A tyrosine, set on a helix near several leucines, marks the site on actin-related protein 2/3 complex subunit 5 from flowering plants where this nanobody is modelled to sit. All structures and outcomes here are computed predictions rather than measurements, and real binding may differ.

Target sequence: MDRTLKTALEDSPPQDDHCKFANWTVVHKALMAIKDVEGMLLSLDPKYYDILMKYVYRGLSTGDPATCDRCLKIHEKLAEKAGFGCILRSLADTVNTV

Starting nanobody: QVQLQESGGGLVQAGGSLRLSCAASEHISRIAAMGWFRQAPGKEREFVAAIDRFRGSTYYADSVKGRFTISRDNAKRTQYLQMSSLKPEDTAVYYCAARRGLRGLDSEEEYAYWGQGTQVTVSS

Computed backbone of the complex, before any changes:
């Protein structure tokens, strides 16, 4: 797993939009570099699953086909590992947004 | 590779109801949202409704709000459009569509997969 991705996921989401975008830029680059999504998820501490899912949904809200395709693949594997509760928590949280 | 098949179209009297179905082939993991568009003769295709695969959030064209309801059954890889209080101006070919992202759910150009269409005819 990319050290940069893990570092970005460890911090609480910032509240201001410029910092959110900076974090997104780092996360996006890391997500697009993943060679093995299933392997990345196996190495990722499950406490990061909810924040990773939030970034997946942010990626799906871009207009970039490659980003959307990658995020759909990550969503599939993450939902399998983390279950329905991760999806609900990530979608419902209006405070710790990314 | 995602294939969509509509069903449930037909002839109905004004004020009546119809339920359209759209079944996706395999690979629902490649779809972020599904929607319906319609095209009346001589007109451009227009957005009707869409549903987000993850939140189940719905979005409707103004012309159908309160009369049409979009829903989904992810286990069956199927979406539904319940049409009520139908009017002659609802007469059109209705197309099921699917897309990979969530931005601009009413933007036809963002939909990558399309069904063949099903005719809905509302008689006065």
């Amino acid at each position: 797993m990319d050290r940069t991705l893990k570092t970005a996921l460890e911090d609480s989401p910032p509240q201001d939009d410029h910092c959110k975008f900076a974090n997104w830029t780092v996360v996006h680059k890391a997500l697009m570099a993943i060679k093995d999504v299933e392997g990345m998820l196996l190495s990722l501490d499950p406490k990061y699953y909810d924040i990773l899912m939030k970034y997946v949904y942010r990626g799906l809200s871009t207009g970039d086909p490659a980003t959307c395709d990658r995020c759909l693949k990550i969503h599939e594997k993450l939902a399998e590992k983390a279950g329905f509760g991760c999806i609900l928590r990530s979608l419902a949280d209006t405070v710790n947004t990314v | 590779q995602v294939q969509l098949q509509e069903s449930g179209g037909g002839l109905v009297q004004a004020g009546g109801s119809l339920r359209l179905s759209c079944a996706a082939s395999e690979h629902i993991s490649r779809i972020a949202a599904m929607g319906w568009f319609r095209q009346a003769p001589g007109k451009e295709r227009e957005f009707v409704a869409a549903i987000d695969r993850f939140r189940g959030s719905t979005y409707y064209a103004d012309s159908v709000k309160g009369r049409f309801t979009i829903s989904r059954d992810n286990a069956k890889r199927t979406q539904y459009l319940q049409m009520s209080s139908l009017k002659p101006e609802d007469t059109a070919v209705y197309y099921c569509a699917a897309r990979r992202g969530l931005r601009g759910l009413d933007s036809e150009e963002e939909y990558a997969y399309w069904g063949q269409g099903t005719q809905v005819t509302v008689s006065s």

Residues are numbered sequentially along each chain, not by an antibody scheme. In the starting model, the binder's Ser29 in CDR1 hydrogen-bonds to target Glu76, Phe54 and Arg55 in CDR2 cover the area around target Tyr57, and Arg100, Leu102 and Arg103 in CDR3 reach target Asp69, Leu60 and Thr62, respectively. Each variant is built on and compared with the working design, the best so far.

What does A32S+R55L do to the starting design?

Predicted affinity decreases sharply. The binder's Ala32 in CDR1 grazes target Leu72 and its Arg55 rests against target Leu91, whereas the variant has no reliable placement. Leucine might seem a natural partner for leucine, but its effect cannot be separated from that of the polar serine.

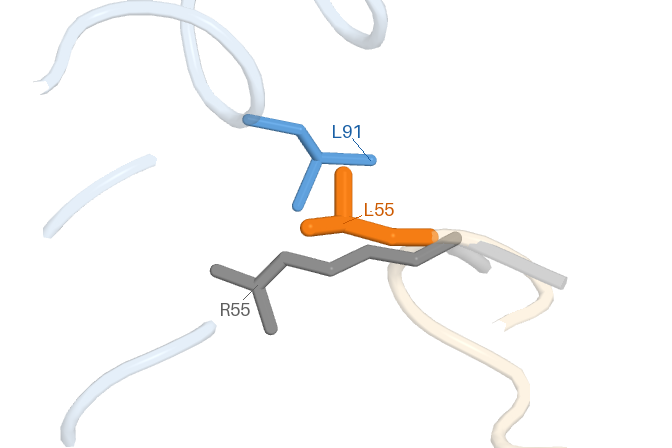
R55L overlaid on the earlier pose beside target Leu91, with the old side chain gray, the new one orange and the target blue. Each close-up shows one of several predicted models, with close polar atoms joined by dashes; the description keeps to bonds found in a majority of the models.

How does R100D+G101F in CDR3 fare?

It comes out far behind in the prediction, with no dependable pose. The binder's Arg100 forms a salt bridge with target Asp69 and leans on Leu72, so an aspartate probably brings repulsion. Phenylalanine may also crowd the spot where Gly101 skims target Leu60 and Cys68.

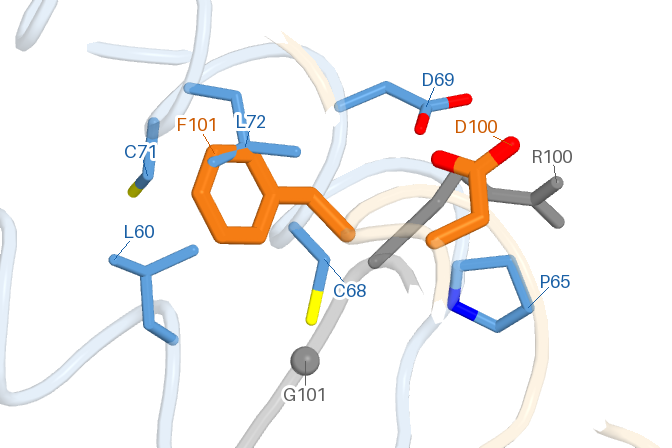
R100D+G101F overlaid on the earlier pose near target Leu60, Cys68, Asp69 and Leu72.

What about L102R+R103Y, further along that loop?

This variant is predicted to bind much more weakly and cannot be placed with confidence. The binder's Leu102 meets target Leu60 through nonpolar contact and a hydrogen bond between backbones, while Arg103 touches target Thr62. A charge beside Leu60 is plausibly costly, as may be the loss of Arg103.

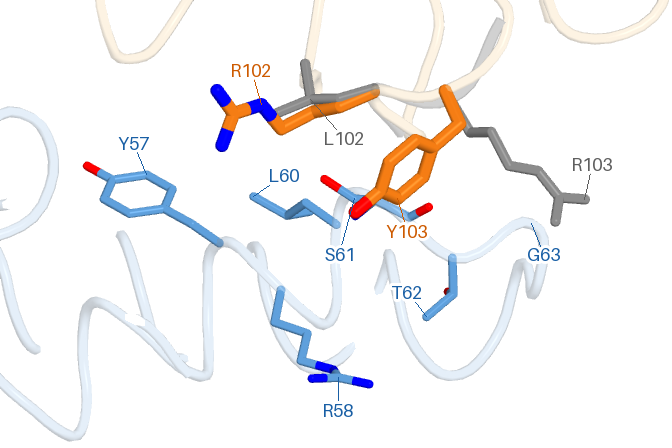
L102R+R103Y overlaid on the earlier pose near target Tyr57, Leu60 and Thr62.

What follows from G101S+L102F?

The calculation strongly disfavors it and leaves the binding mode uncertain. Both original residues lie by target Leu60. Phenylalanine keeps binder position 102 hydrophobic, so the trouble may be its shape, or the loss of glycine's small size and flexibility next door.

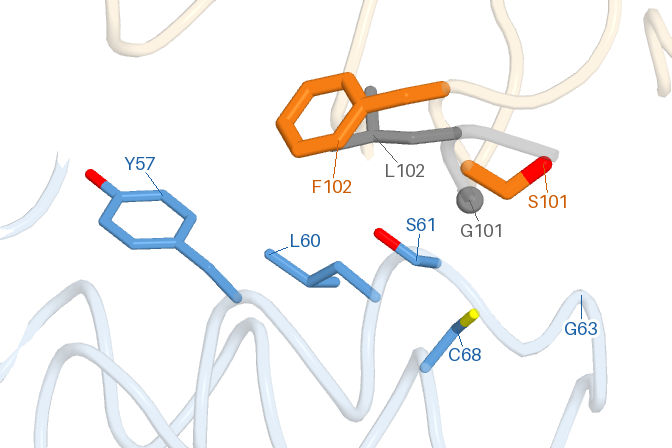
G101S+L102F near target Tyr57, Leu60 and Cys68.

How do the two glutamines of F54Q+R103Q compare?

They are expected to reduce affinity greatly, and no convincing complex emerges. The binder's Phe54 nestles among target Tyr57, Leu60 and His75, where a polar amide is probably a poor replacement for a ring. Arg103, the neighbor of target Thr62, is removed too.

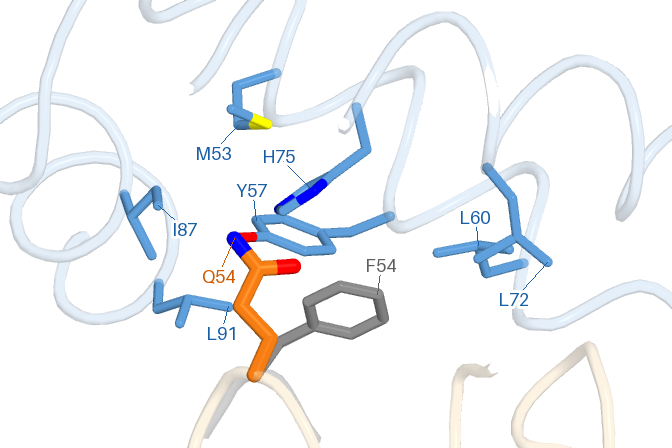
F54Q overlaid on the earlier pose among target Tyr57, Leu60 and His75.

What happens with R99S+L102W in CDR3?

Predicted affinity increases greatly, and both substitutions enter the working design. The binder's Trp102 keeps leucine's contact and backbone hydrogen bond with target Leu60 and extends to Tyr57. Elsewhere, binder Ala32 settles against target Leu60 and Leu72, and Arg103 reaches target Gly63, although Arg100 leaves target Leu72.

Binder position 99 has no steady target contact before or after. The broad indole ring covering more hydrophobic surface is therefore the likelier explanation, but Ser99 could contribute through loop shape.

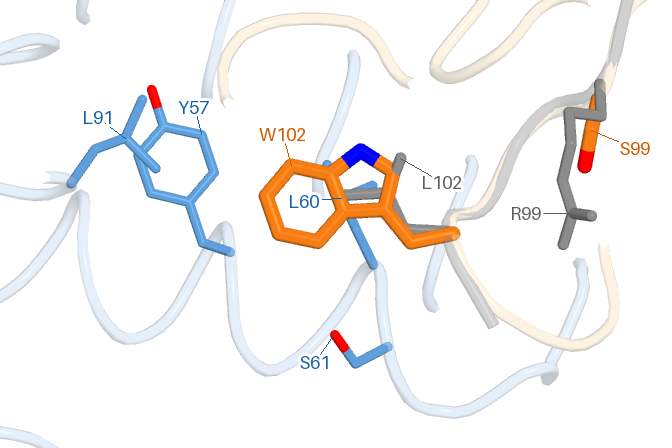
R99S+L102W with target Tyr57, Leu60, Ser61 and Leu91.

Where does R103K+A112D stand?

It comes out behind in the prediction. In the working design, Arg103 lies along target Ser61 and Gly63 and hydrogen-bonds to the backbone of Thr62. Lysine retains only the Gly63 contact, suggesting that positive charge alone cannot replace arginine's branched tip. Target Leu72 also trades binder Ala32 for Arg100. Position 112 in CDR3 has no steady contact either way, though an indirect effect is possible.

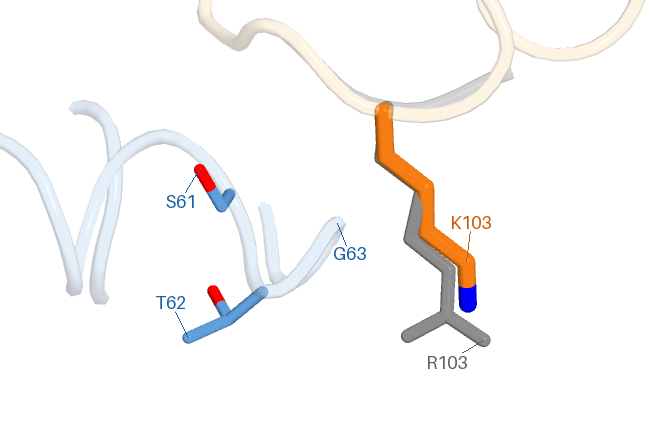
R103K beside target Ser61, Thr62 and Gly63.

What is the effect of S29H+F54V?

It is heavily disfavored by the calculation, which finds no trustworthy pose. Valine is probably too short to span target Tyr57, Leu60 and His75 as Phe54 does, and histidine adds bulk where Ser29 sits against target Glu76.

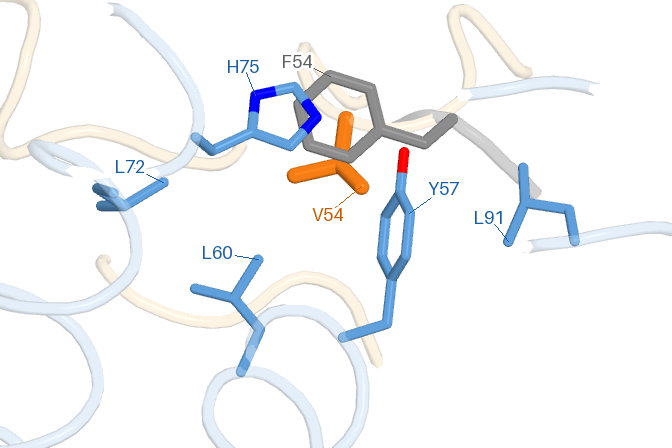
F54V among target Tyr57, Leu60 and His75.

And S29T+R103Y?

Predicted affinity falls steeply, and the placement becomes unreliable. Threonine adds just a methyl group beside target Glu76, while a rigid tyrosine may be unable to copy Arg103's hydrogen bond to target Thr62. Both variants containing R103Y fall far behind, but neither isolates it.

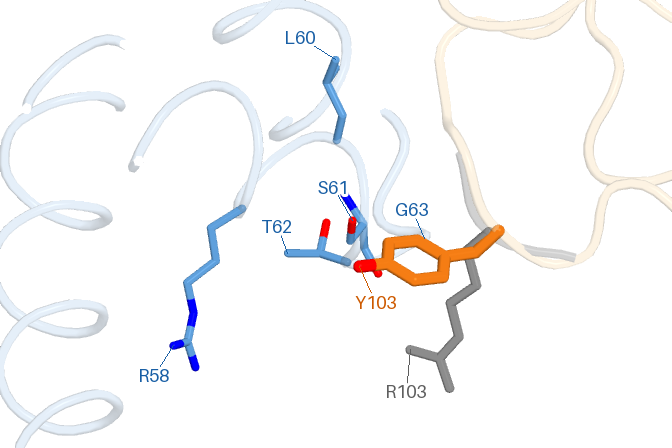
R103Y overlaid on the earlier pose beside target Ser61, Thr62 and Gly63.

How does I31Q+R103I turn out?

Much weaker binding is predicted, with no clear docking arrangement. Ile31 in CDR1 only brushes target Leu72, so suspicion falls more on binder position 103, where isoleucine's side chain cannot hydrogen-bond to the target backbone.

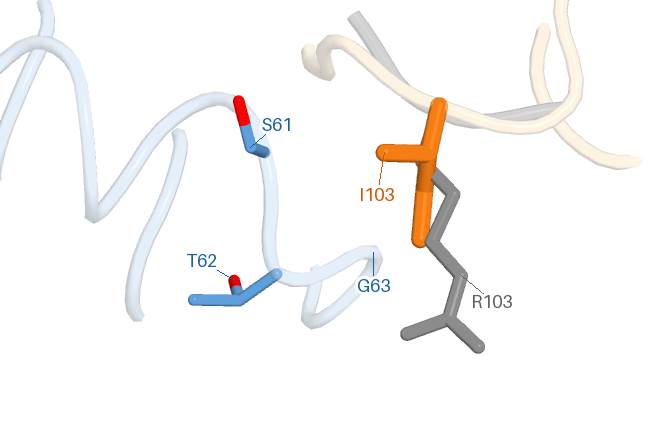
R103I overlaid on the earlier pose beside target Ser61, Thr62 and Gly63.

What does I31V+E110M change?

It is expected to enhance affinity, and both substitutions are carried forward. The binder's Val31 brushes target Leu72 just as isoleucine does. In CDR3, Met110 rests against target Gly63, which glutamate hardly reaches. A flexible, uncharged side chain may lie more comfortably on that glycine, though the gain cannot be assigned to it alone.

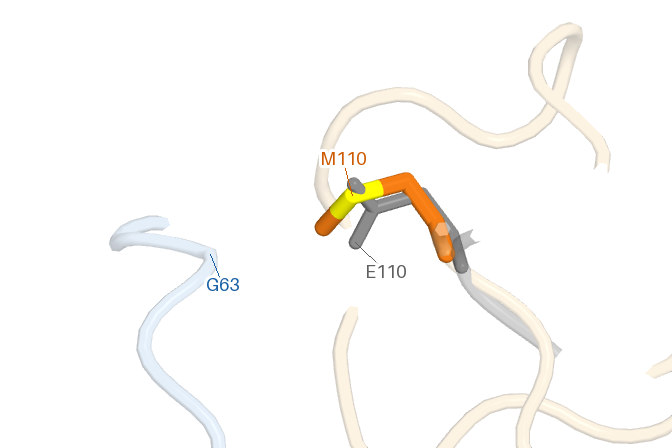
E110M beside target Gly63.

How does the site respond to F54W+R103S?

The variant lands far behind in the prediction and lacks a credible pose. The binder's Phe54 now touches target Leu72 as well as Tyr57, Leu60 and His75, and tryptophan may be too large for that space. Serine is probably too short to replace Arg103 along target Ser61 to Gly63.

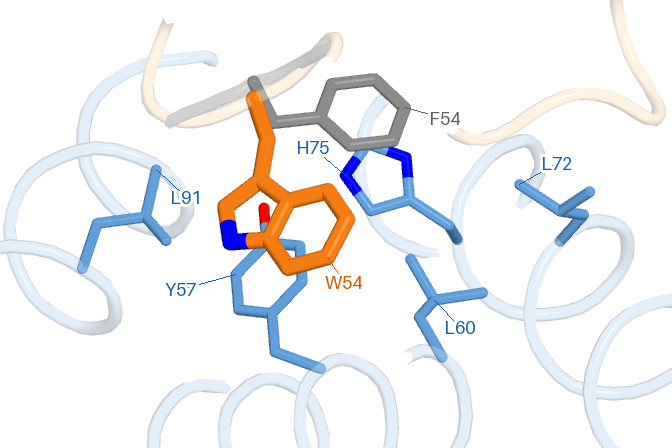
F54W overlaid on the earlier pose among target Tyr57, Leu60, Leu72 and His75.

What comes of R100G+W102Y?

Predicted affinity drops by a wide margin, and the complex is poorly defined. Glycine cannot form Arg100's salt bridge with target Asp69 and may loosen the loop. Tyrosine offers target Tyr57 and Leu60 a smaller ring than Trp102 does.

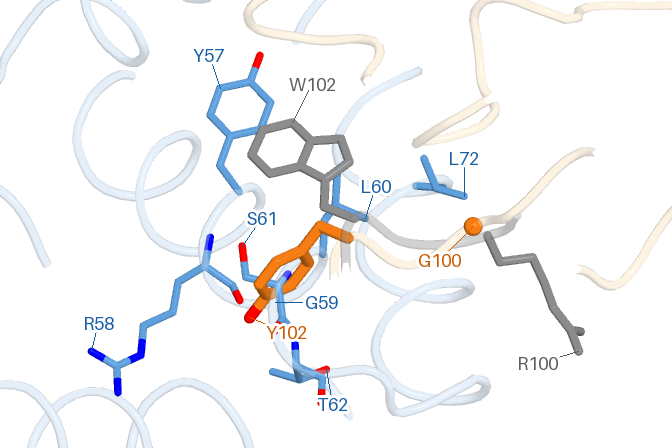
R100G+W102Y overlaid on the earlier pose near target Tyr57, Leu60 and Leu72.

What if CDR1 receives S29R+V31S?

The calculation strongly disfavors it. The binder's Arg29 turns serine's contact with target Glu76 into a salt bridge, and neighboring Arg30 forms one too. Ser31, like valine, grazes target Leu72, but binder Ala32 loses its contact there. These contacts do not readily explain so large a decline, and they show that added salt bridges need not improve a design.

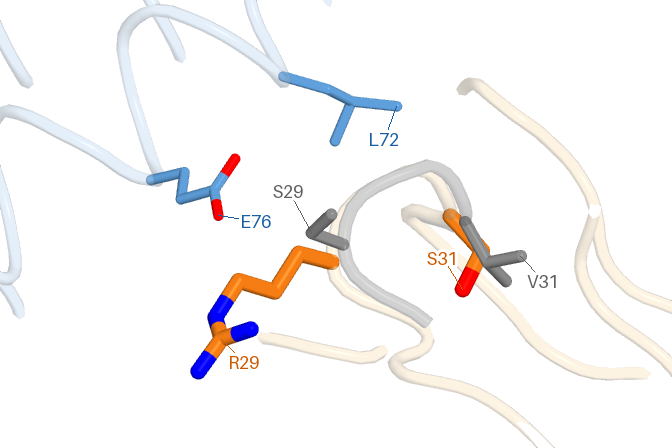
S29R+V31S beside target Leu72 and Glu76.

How does S29T+F54P compare?

It is predicted to bind far more weakly. The binder's Pro54 keeps target Tyr57 but gives up Leu60, Leu72 and His75, and Thr29 scarcely reaches target Glu76. The binder also loses Ala32's contact with Leu72, Arg55's with Leu91 and Arg103's hydrogen bond to Thr62. Losses across all three loops suggest a shift of the whole interface.

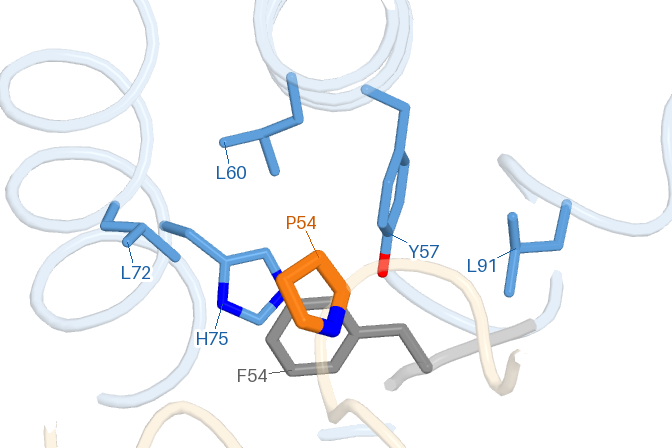
F54P among target Tyr57, Leu60, Leu72 and His75.

What about F54Y+R100E?

A large reduction in affinity is expected, with no secure placement. Glutamate replaces the binder's salt-bridging arginine and probably repels target Asp69. That leaves open whether the space around Phe54 could accept tyrosine's hydroxyl.

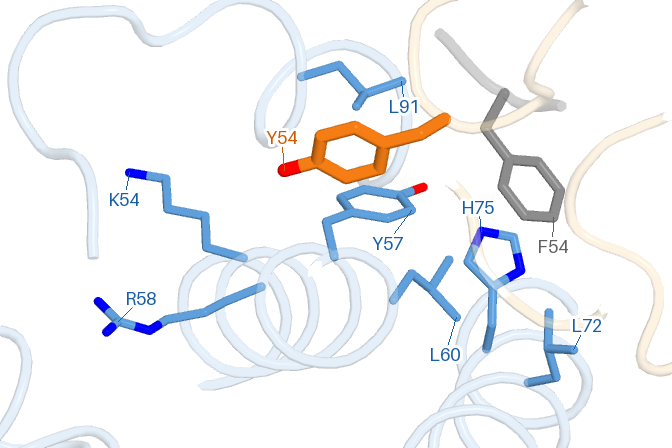
F54Y overlaid on the earlier pose among target Tyr57, Leu60, Leu72 and His75.

Where does S29Q+R100Y land?

It comes out far behind in the prediction, its pose unresolved. Tyrosine is large but lacks the charge that pairs Arg100 with target Asp69, and glutamine may fit less neatly than Ser29 against target Glu76.

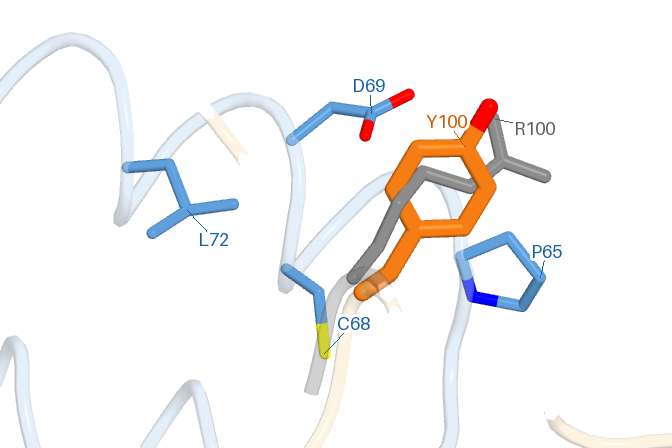
R100Y overlaid on the earlier pose near target Pro65, Cys68, Asp69 and Leu72.

What does V31E+R100S do?

Predicted affinity decreases greatly, and no reliable complex is found. Serine cannot supply Arg100's salt bridge to target Asp69. Glutamate, replacing a valine that skims target Leu72, also brings negative charge toward an already acidic helix, which may add to the cost.

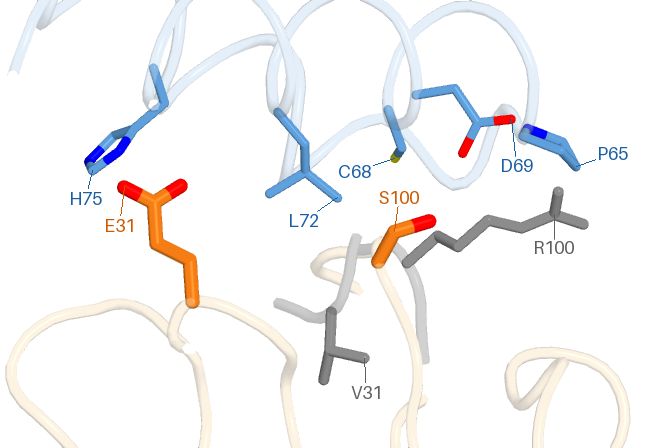
V31E+R100S overlaid on the earlier pose near target Asp69, Leu72 and His75.

Which design is best overall?

It carries I31V+R99S+L102W+E110M, has a confidently modelled interface and is predicted to bind much more tightly than the start.

Final nanobody: QVQLQESGGGLVQAGGSLRLSCAASEHISRVAAMGWFRQAPGKEREFVAAIDRFRGSTYYADSVKGRFTISRDNAKRTQYLQMSSLKPEDTAVYYCAASRGWRGLDSEEMYAYWGQGTQVTVSS

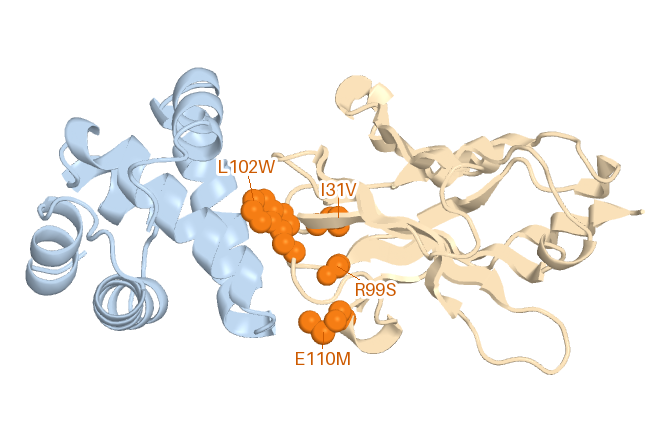
The final complex, with the target pale blue, the binder pale orange and the side chains that differ from the start as orange spheres.

What does this target want from a binder?

The predictions favor an aromatic center: binder Phe54 against target Tyr57, Leu60, Leu72 and His75, and binder Trp102 against Tyr57 and Leu60, with a backbone hydrogen bond to the latter. Beside it they favor two binder arginines, Arg100 paired with target Asp69 and Arg103 bonded to the backbone of target Thr62. The binder's small Ser29 and Ala32 fit against target Glu76 and the Leu60 and Leu72 pair, respectively, while its longer Arg55 and Met110 reach target Leu91 and Gly63.

The calculation disfavors every variant that replaces Phe54, Arg100 or Arg103, enlarges Ser29 or Gly101, or puts arginine, phenylalanine or tyrosine at binder position 102. Because all substitutions come in pairs, these preferences are inferences. Together they favor keeping the arginines and extending nonpolar contact over adding salt bridges at target Glu76.